# Recognition of an acidic surface on TsaE by a helical minibinder

A protein surface crowded with carboxylates poses a chemical problem: its charged groups are well hydrated, and a partner must compensate for any water it displaces. The site studied here, a largely helical stretch of glutamates and aspartates interspersed with leucines, belonged to the tRNA threonylcarbamoyladenosine biosynthesis protein TsaE from an unclassified Robiginitalea. An 83-residue minibinder faced it with two helices.

Target sequence: MAEQLIYKLSKIDEVASKVMASKDPGIVCLRGPMGSGKTTLVKHCLKFLGIKDSGNSPTFGIVNEYSNNNVIAYHLDCYRLKTEEEALDFGIEEYLDSDKWVFIEWPSIIETLLPENRIEINIEILENSSRKLLLSQL

Starting binder sequence: MIKVAEVTDKNGNSVVVYLDPDTGRFYVELTVNGKTTIKTATTKQELFLAFKEVRREISEAGIKDKEFEKGVYRVLREALKAA

Folding the sequences together gives this model.
Amino acid sequence: MAEQLIYKLSKIDEVASKVMASKDPGIVCLRGPMGSGKTTLVKHCLKFLGIKDSGNSPTFGIVNEYSNNNVIAYHLDCYRLKTEEEALDFGIEEYLDSDKWVFIEWPSIIETLLPENRIEINIEILENSSRKLLLSQL
Amino acid sequence: MIKVAEVTDKNGNSVVVYLDPDTGRFYVELTVNGKTTIKTATTKQELFLAFKEVRREISEAGIKDKEFEKGVYRVLREALKAA
């Protein structure tokens, strides 16, 4: 199942609402070039969950944990990872199989470790500075 | 053969990894719903790919046991240490 959205960053709340339309927490992979708005989209998805504050990082900025009274979510930034073994070394499975929302930027470095059931987001920057986002449920 | 690592859930589903020390070949034995399949690997890259298939088969079988699924990642980690 796939859906395409075209938007300017000023409307990113609506895009986040669409991403979060699934009622069940799960894995959300965000792919796209630097500056495409991946981190901004994650922050707006977290806002949708009622999380207003910056998260805490238990793993030197690779894993960021966010919570309010009722919800825990994770934001994984894989940009600095060198290998999939490194991900296993810090126990990435504790996040991947947590039953929480897990937003993953730069997931290609851990491609073979990703769960089969996940949301895939591919963002490209259009010539007029709009974003084209493909949203798929695997 | 050397048993490198294993994980089993409460329903008898399991992943077991063996290493043949004479050849360096790994055997990844997946048992789901009473049916056993075996994948082989001789490199770390092949282990990653074999375990991707293992997780796909577990998912296709409808198994949703988080501790078992995390255990599969841990079995992979142990196999990589032996590679």
């Amino acid at each position: 199942m796939a859906e395409q959205l075209i938007y300017k960053l000023s409307k990113i709340d609506e895009v986040a609402s669409k991403v979060m339309a699934s009622k069940d927490p799960g894995i959300v992979c965000l792919r796209g070039p630097m500056g495409s708005g991946k981190t901004t989209l994650v922050k707006h998805c977290l806002k949708f969950l009622g999380i207003k504050d910056s998260g805490n990082s238990p793993t030197f900025g690779i894993v960021n944990e966010y919570s309010n009274n009722n919800v825990i979510a994770y934001h994984l930034d894989c940009y600095r990872l060198k290998t999939e073994e490194e991900a296993l070394d810090f126990g990435i499975e504790e996040y991947l199989d947590s039953d929480k929302w897990v937003f993953i930027e730069w997931p290609s470095i851990i491609e073979t470790l990703l769960p089969e059931n996940r949301i895939e987001i591919n963002i490209e920057i259009l010539e007029n500075s709009s974003r084209k986002l493909l949203l798929s449920q695997l | 053969m050397i048993k490198v690592a294993e994980v089993t859930d409460k329903n008898g589903n399991s992943v077991v990894v063996y290493l043949d020390p004479d050849t360096g070949r790994f055997y990844v034995e997946l048992t789901v719903n009473g049916k056993t399949t075996i994948k082989t690997a001789t490199t770390k890259q092949e282990l990653f790919l074999a375990f991707k298939e293992v997780r796909r088969e577990i998912s296709e079988a409808g198994i949703k046991d988080k501790e078992f699924e995390k255990g599969v990642y841990r079995v992979l980690r142990e196999a990589l240490k032996a590679a």

All structures and binding effects were computed, not measured. Each mutant carried one mutation in the binder and was compared with the parent sequence, meaning the best design up to that point.

## Lys52Arg

Lys52, in the binder's first helix, lay against the target's Thr112. Judged against the parent sequence, Lys52Arg conferred essentially no change in predicted binding and was not adopted. Arginine kept that contact, although the binder's Lys44 stopped packing on the target's Glu85. One long, flexible cation apparently served as well as the other.

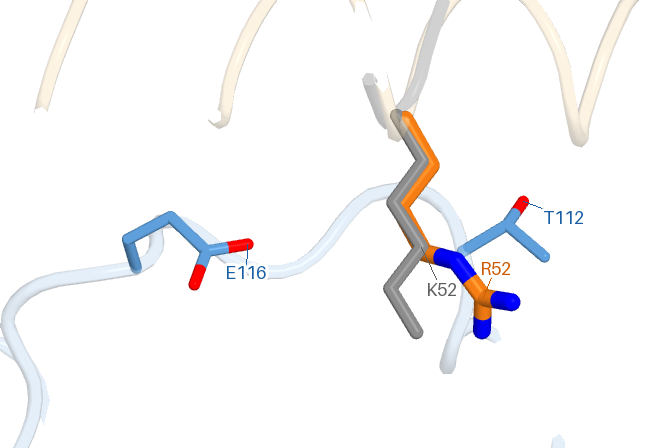
Lys52Arg beside target Thr112 and Glu116, with the old side chain gray, the new one orange and target residues blue. These views use one predicted model apiece and draw its polar contacts as dashes; the text goes by what most predictions agree on, which may be fewer bonds.

## Lys52Tyr

The same lysine next to the target's Thr112 was replaced by an aromatic residue. Relative to the parent sequence, Lys52Tyr made the predicted interaction much weaker. No reliable binding geometry emerged. Since arginine had been tolerated, the position may have needed charge, flexibility or both.

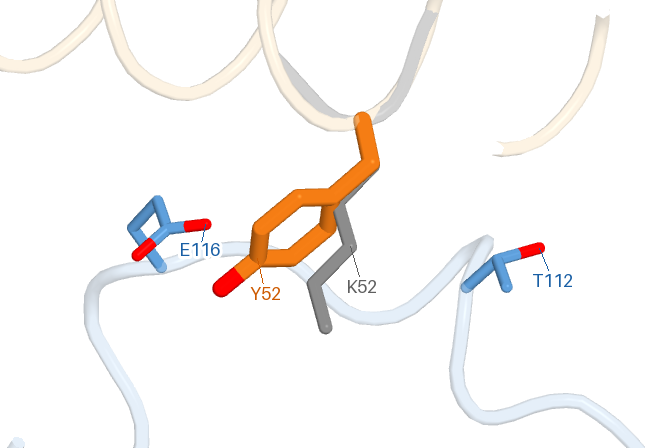
Lys52Tyr laid onto the earlier design's pose, with target Thr112 and Glu116.

## Lys70His

Lys70, in the second helix, rested against the target's Glu93, Glu94 and Asp97 and formed a salt bridge with Glu94. In this model, Lys70His appeared to leave the binder worse at binding. Histidine touched both glutamates and hydrogen-bonded to Glu94, but missed Asp97. The binder's Lys66 and Glu69 also drew away from Asp97, and its Tyr73 from the target's Leu96. A shorter, mostly neutral ring was probably a poor substitute for a cation here.

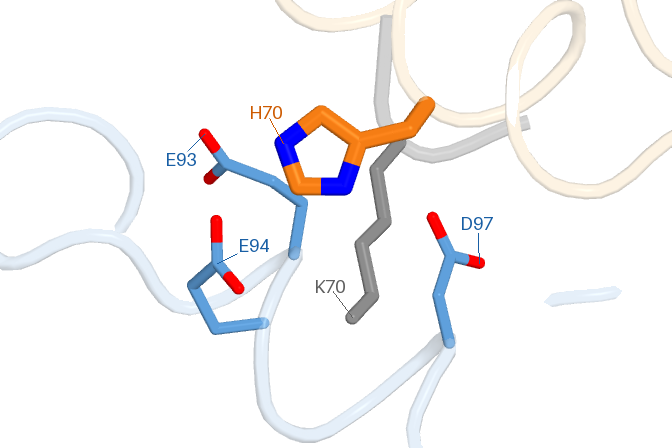
Lys70His with target Glu93, Glu94 and Asp97.

## Tyr73Leu

Tyr73, in the second helix, nestled among the target's Leu88, Glu93, Leu96 and Leu113 and hydrogen-bonded to the Leu113 backbone. The Tyr73Leu mutant showed a large loss of predicted affinity. The complex could not be modelled with confidence, suggesting that hydrophobicity alone did not replace tyrosine's reach and hydroxyl group.

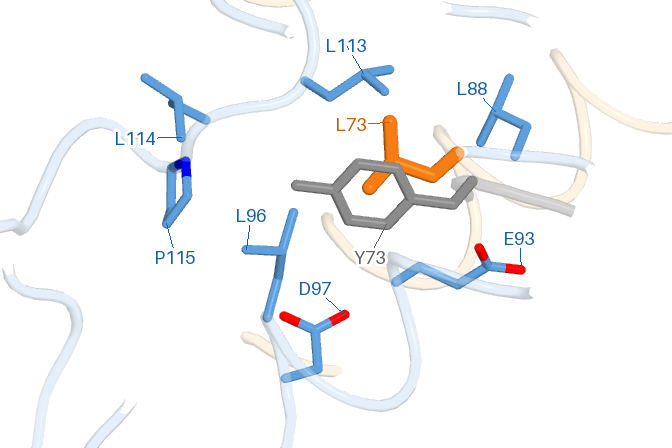
Tyr73Leu with target Leu88, Glu93, Leu96, Leu113 and neighbouring residues.

## Phe48Glu

Phe48, in the first helix, spanned the target's Glu84, Glu85, Leu88, Thr112 and Leu113. Against the parent sequence, Phe48Glu conferred greatly diminished binding in the prediction. Its placement on the target was uncertain. A carboxylate here would probably have been repelled by the glutamates and poorly solvated beside the leucines.

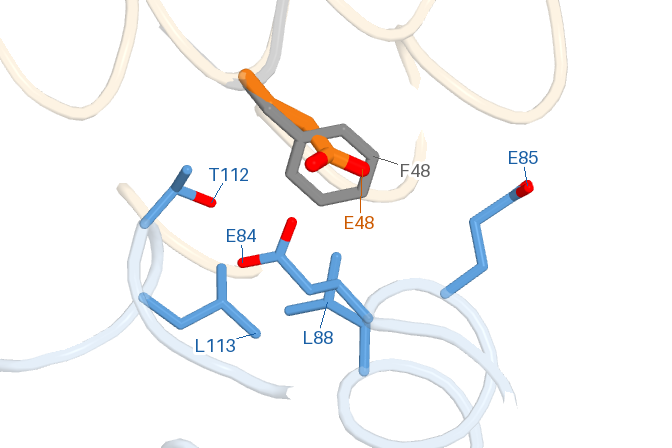
Phe48Glu laid onto the earlier design's pose, with target Glu84, Glu85, Leu88, Thr112 and Leu113.

## Leu80Arg

Leu80, late in the second helix, packed against the target's Glu85. Leu80Arg made the computed interaction far weaker than that of the parent sequence. No dependable pose was found, even though arginine could in principle pair with glutamate. The longer, charged side chain may not have fitted where leucine had.

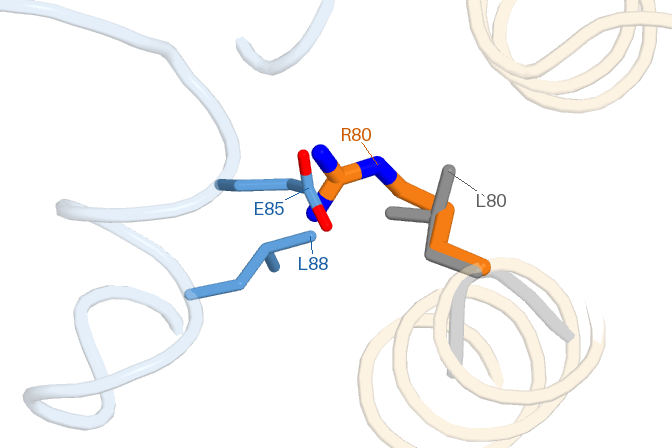
Leu80Arg laid onto the earlier design's pose, with target Glu85 and Leu88.

## Lys44Tyr

Lys44, in the first helix, lay along the target's Glu85 and formed a salt bridge with it. In the model, Lys44Tyr left the binder much worse at binding. The mutant had no well-defined position on the target. Loss of the ion pair was a plausible cause, as was the bulk of the ring.

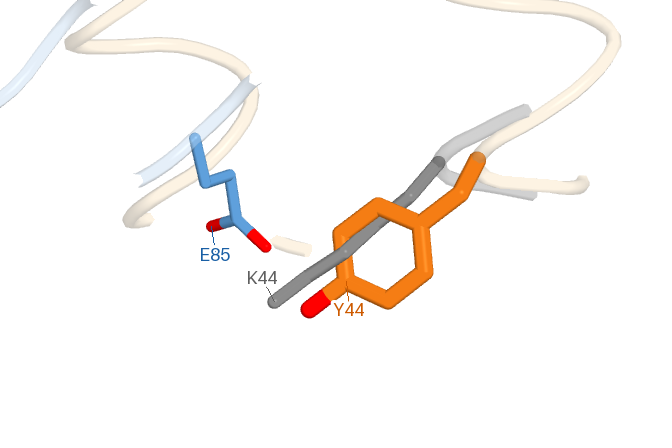
Lys44Tyr laid onto the earlier design's pose, with target Glu85.

## Glu69Lys

Glu69, in the second helix, sat close to the target's Asp97, which carried the same charge. The Glu69Lys mutant showed a gain in predicted affinity and became the parent sequence. Lysine packed against Asp97 and formed a salt bridge with it. The benefit probably came from turning a repulsion into an attraction.

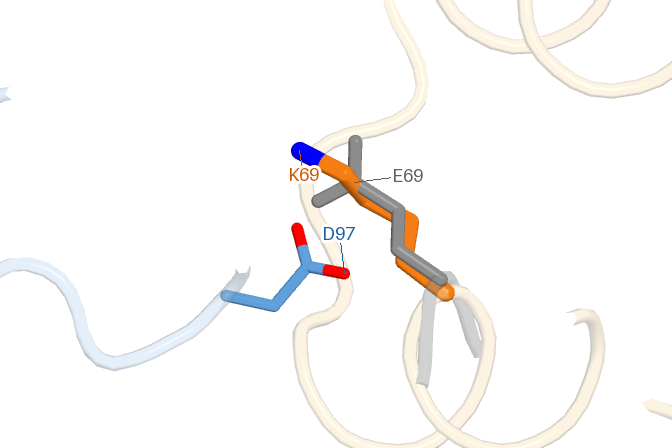
Glu69Lys with target Asp97.

## Phe48Leu

In the new parent sequence, Phe48 touched the target's Glu84, Glu85, Leu88 and Leu113. Judged against that design, Phe48Leu conferred improved predicted binding, and it was carried forward together with Lys69. Leucine touched only Glu84 and Thr112 on the target, and the binder's Arg77 lost its salt bridge to the target's Glu93. These contacts did not explain the gain, though a smaller nonpolar group may have let the helices settle more comfortably.

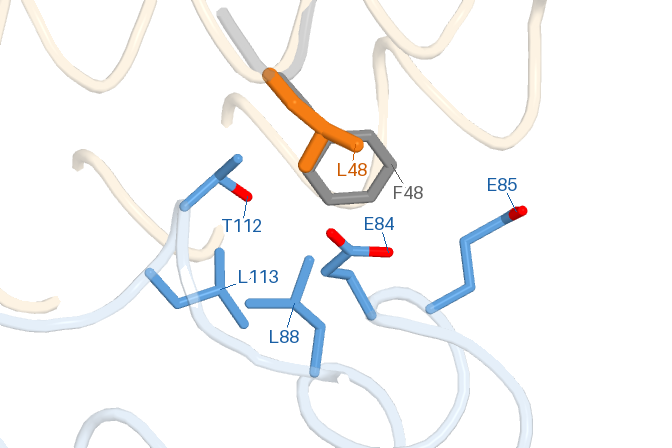
Phe48Leu with target Glu84, Glu85, Leu88, Thr112 and Leu113.

## Tyr73Ile

Tyr73 still lay among the target's Leu88, Glu93, Leu96 and Leu113, with its hydrogen bond to the Leu113 backbone. Relative to the updated parent sequence, Tyr73Ile made the predicted interaction much weaker. No trustworthy complex resulted. Like leucine, isoleucine lacked the length and the hydroxyl that probably secured this patch.

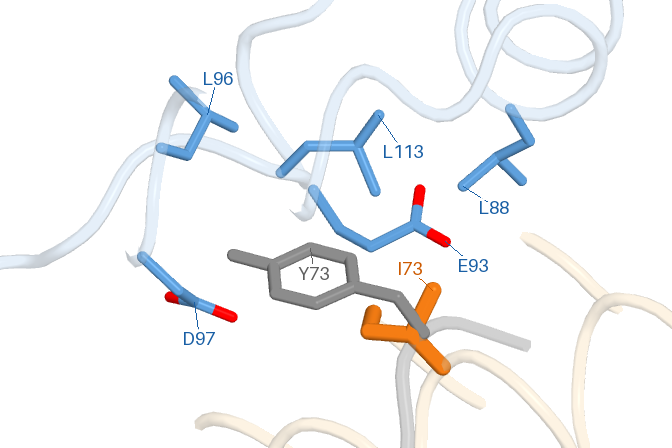
Tyr73Ile with target Leu88, Glu93, Leu96, Asp97 and Leu113.

## Lys81Glu

Lys81, near the end of the second helix, only grazed the target's Glu85. In this model, Lys81Glu appeared to make the binder a poorer partner. The new carboxylate lay near the target's Asp89. Charge repulsion therefore seemed to matter even at the rim of the interface.

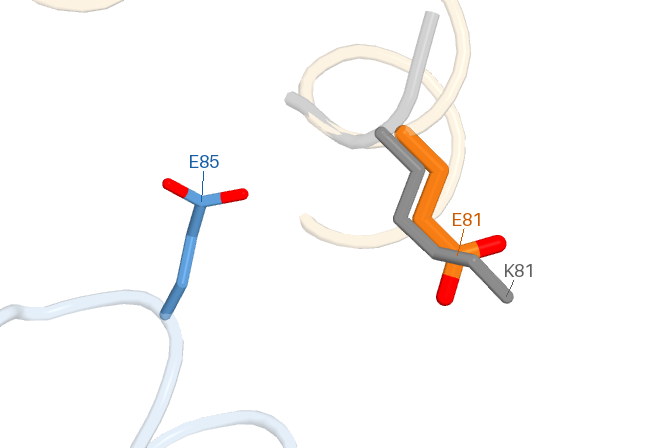
Lys81Glu with target Glu85.

## Leu48Tyr

Leu48 rested on the target's Glu84 and Thr112. The Leu48Tyr mutant suffered a large loss of predicted affinity. Tyrosine touched the target's Glu84 and Leu113 and hydrogen-bonded to the Glu85 backbone, while the binder's Lys44 no longer packed on Glu85. The new bond may not have repaid the cost of accommodating a larger, more polar side chain.

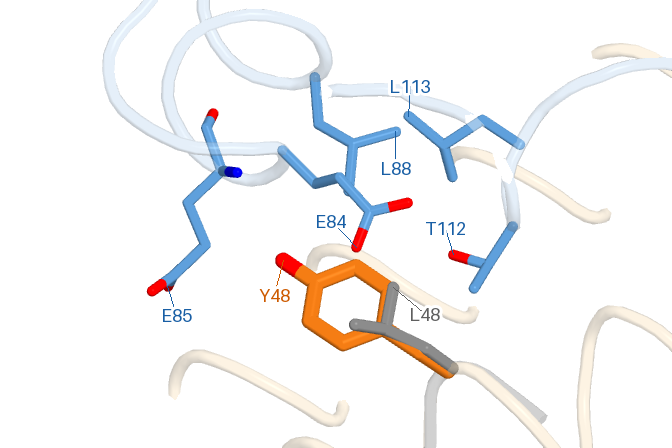
Leu48Tyr with target Glu84, Glu85, Leu88, Thr112 and Leu113.

## Tyr73Ala

Tyr73, with its ring against the target's leucines and its hydrogen bond to the Leu113 backbone, was cut back to a methyl group. Compared with the parent sequence, Tyr73Ala conferred sharply diminished predicted binding. The binder could not be placed with confidence, presumably because alanine supplied neither the packing nor the hydrogen bond.

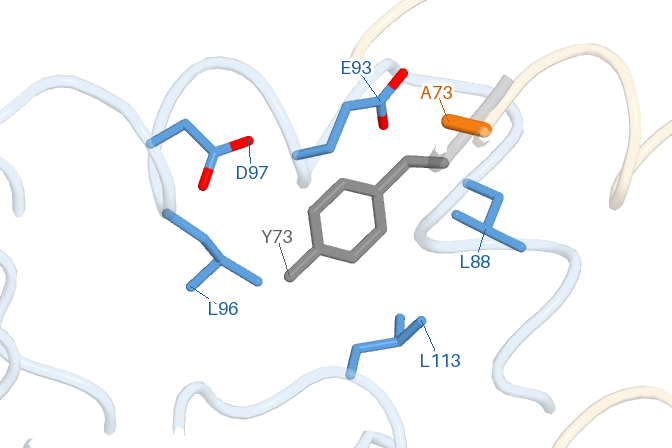
Tyr73Ala with target Leu88, Glu93, Leu96, Asp97 and Leu113.

## Val54Ala

Val54, in the first helix, made no persistent contact with the target. Val54Ala made the predicted interaction neither appreciably stronger nor weaker, so the parent sequence kept its valine. Alanine likewise stayed clear of the target, which probably accounted for the indifference.

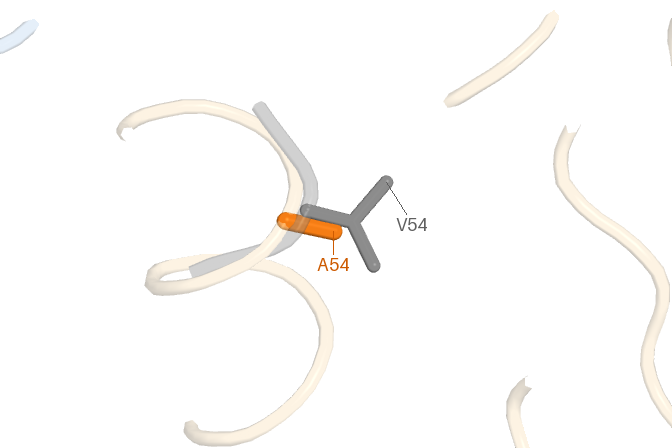
Val54Ala, with no target residue close enough to be drawn.

## Lys70Asn

Lys70 continued to lie against the target's Glu93, Glu94 and Asp97, ion-paired with Glu94. In the model, Lys70Asn left the binder worse at binding. Asparagine reached only Glu93, and the binder's Lys69 stopped packing on Asp97. As with histidine, reduced length and the missing charge were the likely causes.

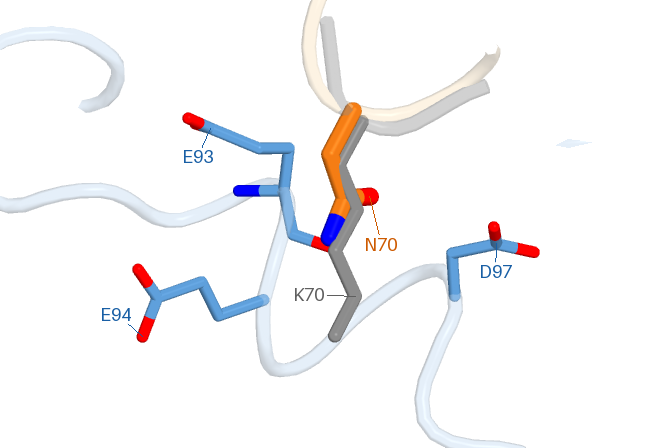
Lys70Asn with target Glu93, Glu94 and Asp97.

## Arg74Gln

Arg74, in the second helix, formed salt bridges with the target's Glu93 and Glu94. The Arg74Gln mutant lost predicted affinity. Glutamine offered only a hydrogen bond to Glu93. A neutral amide apparently could not match a guanidinium group shared between adjacent carboxylates.

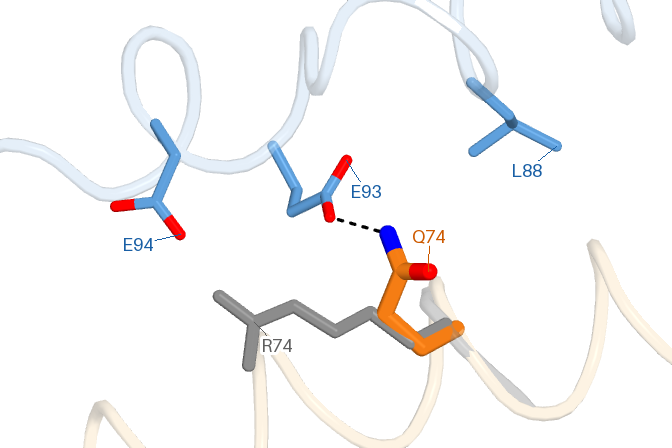
Arg74Gln with target Leu88, Glu93 and Glu94.

## Tyr73Asn

Tyr73, which packed in the target's leucine patch and hydrogen-bonded to the Leu113 backbone, was exchanged for a small polar residue. Judged against the parent sequence, Tyr73Asn conferred greatly diminished predicted binding. The binding mode was left unresolved. Asparagine could donate a hydrogen bond, but it was probably too short to reach that backbone and too polar for the leucines.

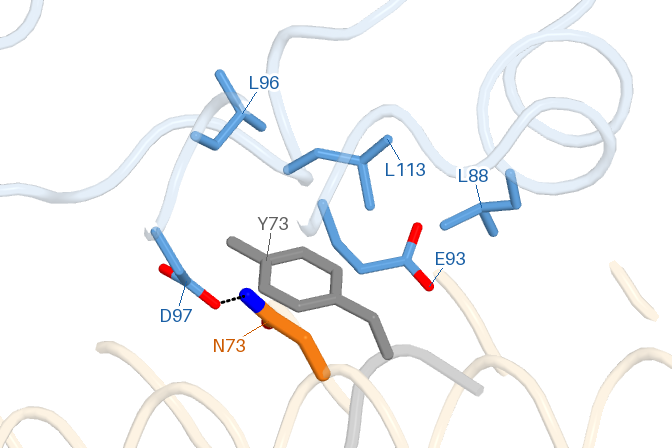
Tyr73Asn with target Leu88, Glu93, Leu96, Asp97 and Leu113.

## Lys70Glu

The charge of Lys70, salt-bridged to the target's Glu94 and touching Glu93 and Asp97, was reversed. Relative to the parent sequence, Lys70Glu made the predicted interaction weaker. Glutamate retained contact only with Glu93. Histidine, asparagine and glutamate had all forfeited the salt bridge, which pointed to positive charge as the property that mattered.

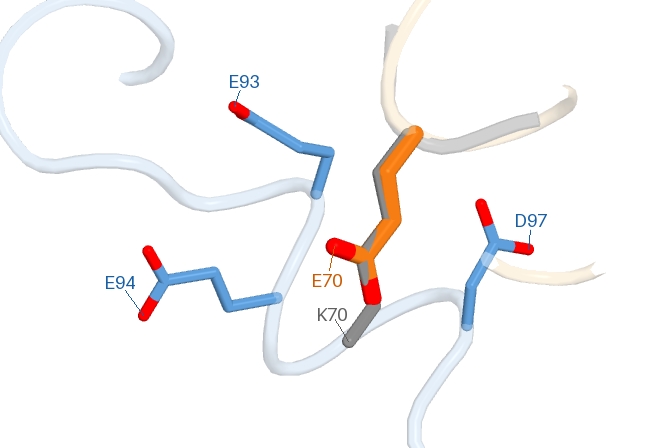
Lys70Glu with target Glu93, Glu94 and Asp97.

## Leu48Lys

Leu48, in contact with the target's Glu84 and Thr112, was replaced by a cation. In this model, Leu48Lys appeared to leave the binder worse at binding. Lysine kept both contacts and added a salt bridge to the target's Glu85, but the binder's Lys44 ceased to pack on that glutamate. The two lysines may have competed for one partner, at a position that seemed to prefer a nonpolar group.

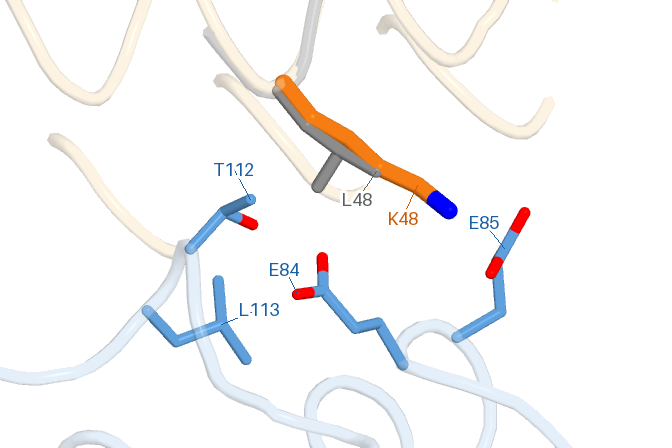
Leu48Lys with target Glu84, Glu85, Thr112 and Leu113.

## The resulting design

The best design combined Glu69Lys and Phe48Leu. It was predicted to bind far better than the starting binder, and its interface was modelled with confidence.

Final binder sequence: MIKVAEVTDKNGNSVVVYLDPDTGRFYVELTVNGKTTIKTATTKQELLLAFKEVRREISEAGIKDKEFKKGVYRVLREALKAA

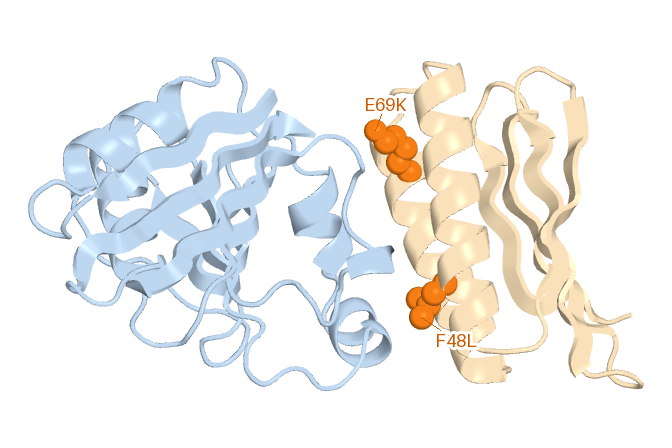
The whole final complex, with the target pale blue, the binder pale orange and the side chains that differ from the start as orange spheres.

## What the target wants from a binder

The predictions favored a tyrosine at binder position 73, packed among the target's Leu88, Leu96 and Leu113 and hydrogen-bonded to the Leu113 backbone. Every replacement tested, whether aliphatic or polar, fared far worse, although none separated the ring's contribution from the hydroxyl's. At binder position 48, leucine outperformed phenylalanine, tyrosine and lysine, and glutamate was strongly disfavored. Leucine was also preferred to arginine at position 80.

Around these residues, the predictions favored long cations facing the target's carboxylates: the binder's Lys44 at Glu85, Lys69 at Asp97, Lys70 at Glu94, and Arg74 at both Glu93 and Glu94. Binder position 52 accepted lysine or arginine. In the final model, the binder's Lys66 and Arg77 also paired with the target's Asp99 and Asp89, and its Arg55 hydrogen-bonded to the target's Thr112 backbone, but these residues were never varied.

The changes to avoid, according to the predictions, were acids at binder positions 48, 69, 70 and 81, tyrosine at 44, 48 and 52, and neutral replacements for the cations at 70 and 74. Positive charge was favored where it replaced a repulsion or sustained an existing ion pair, but not in place of the leucines at 48 and 80, even with a target glutamate close by.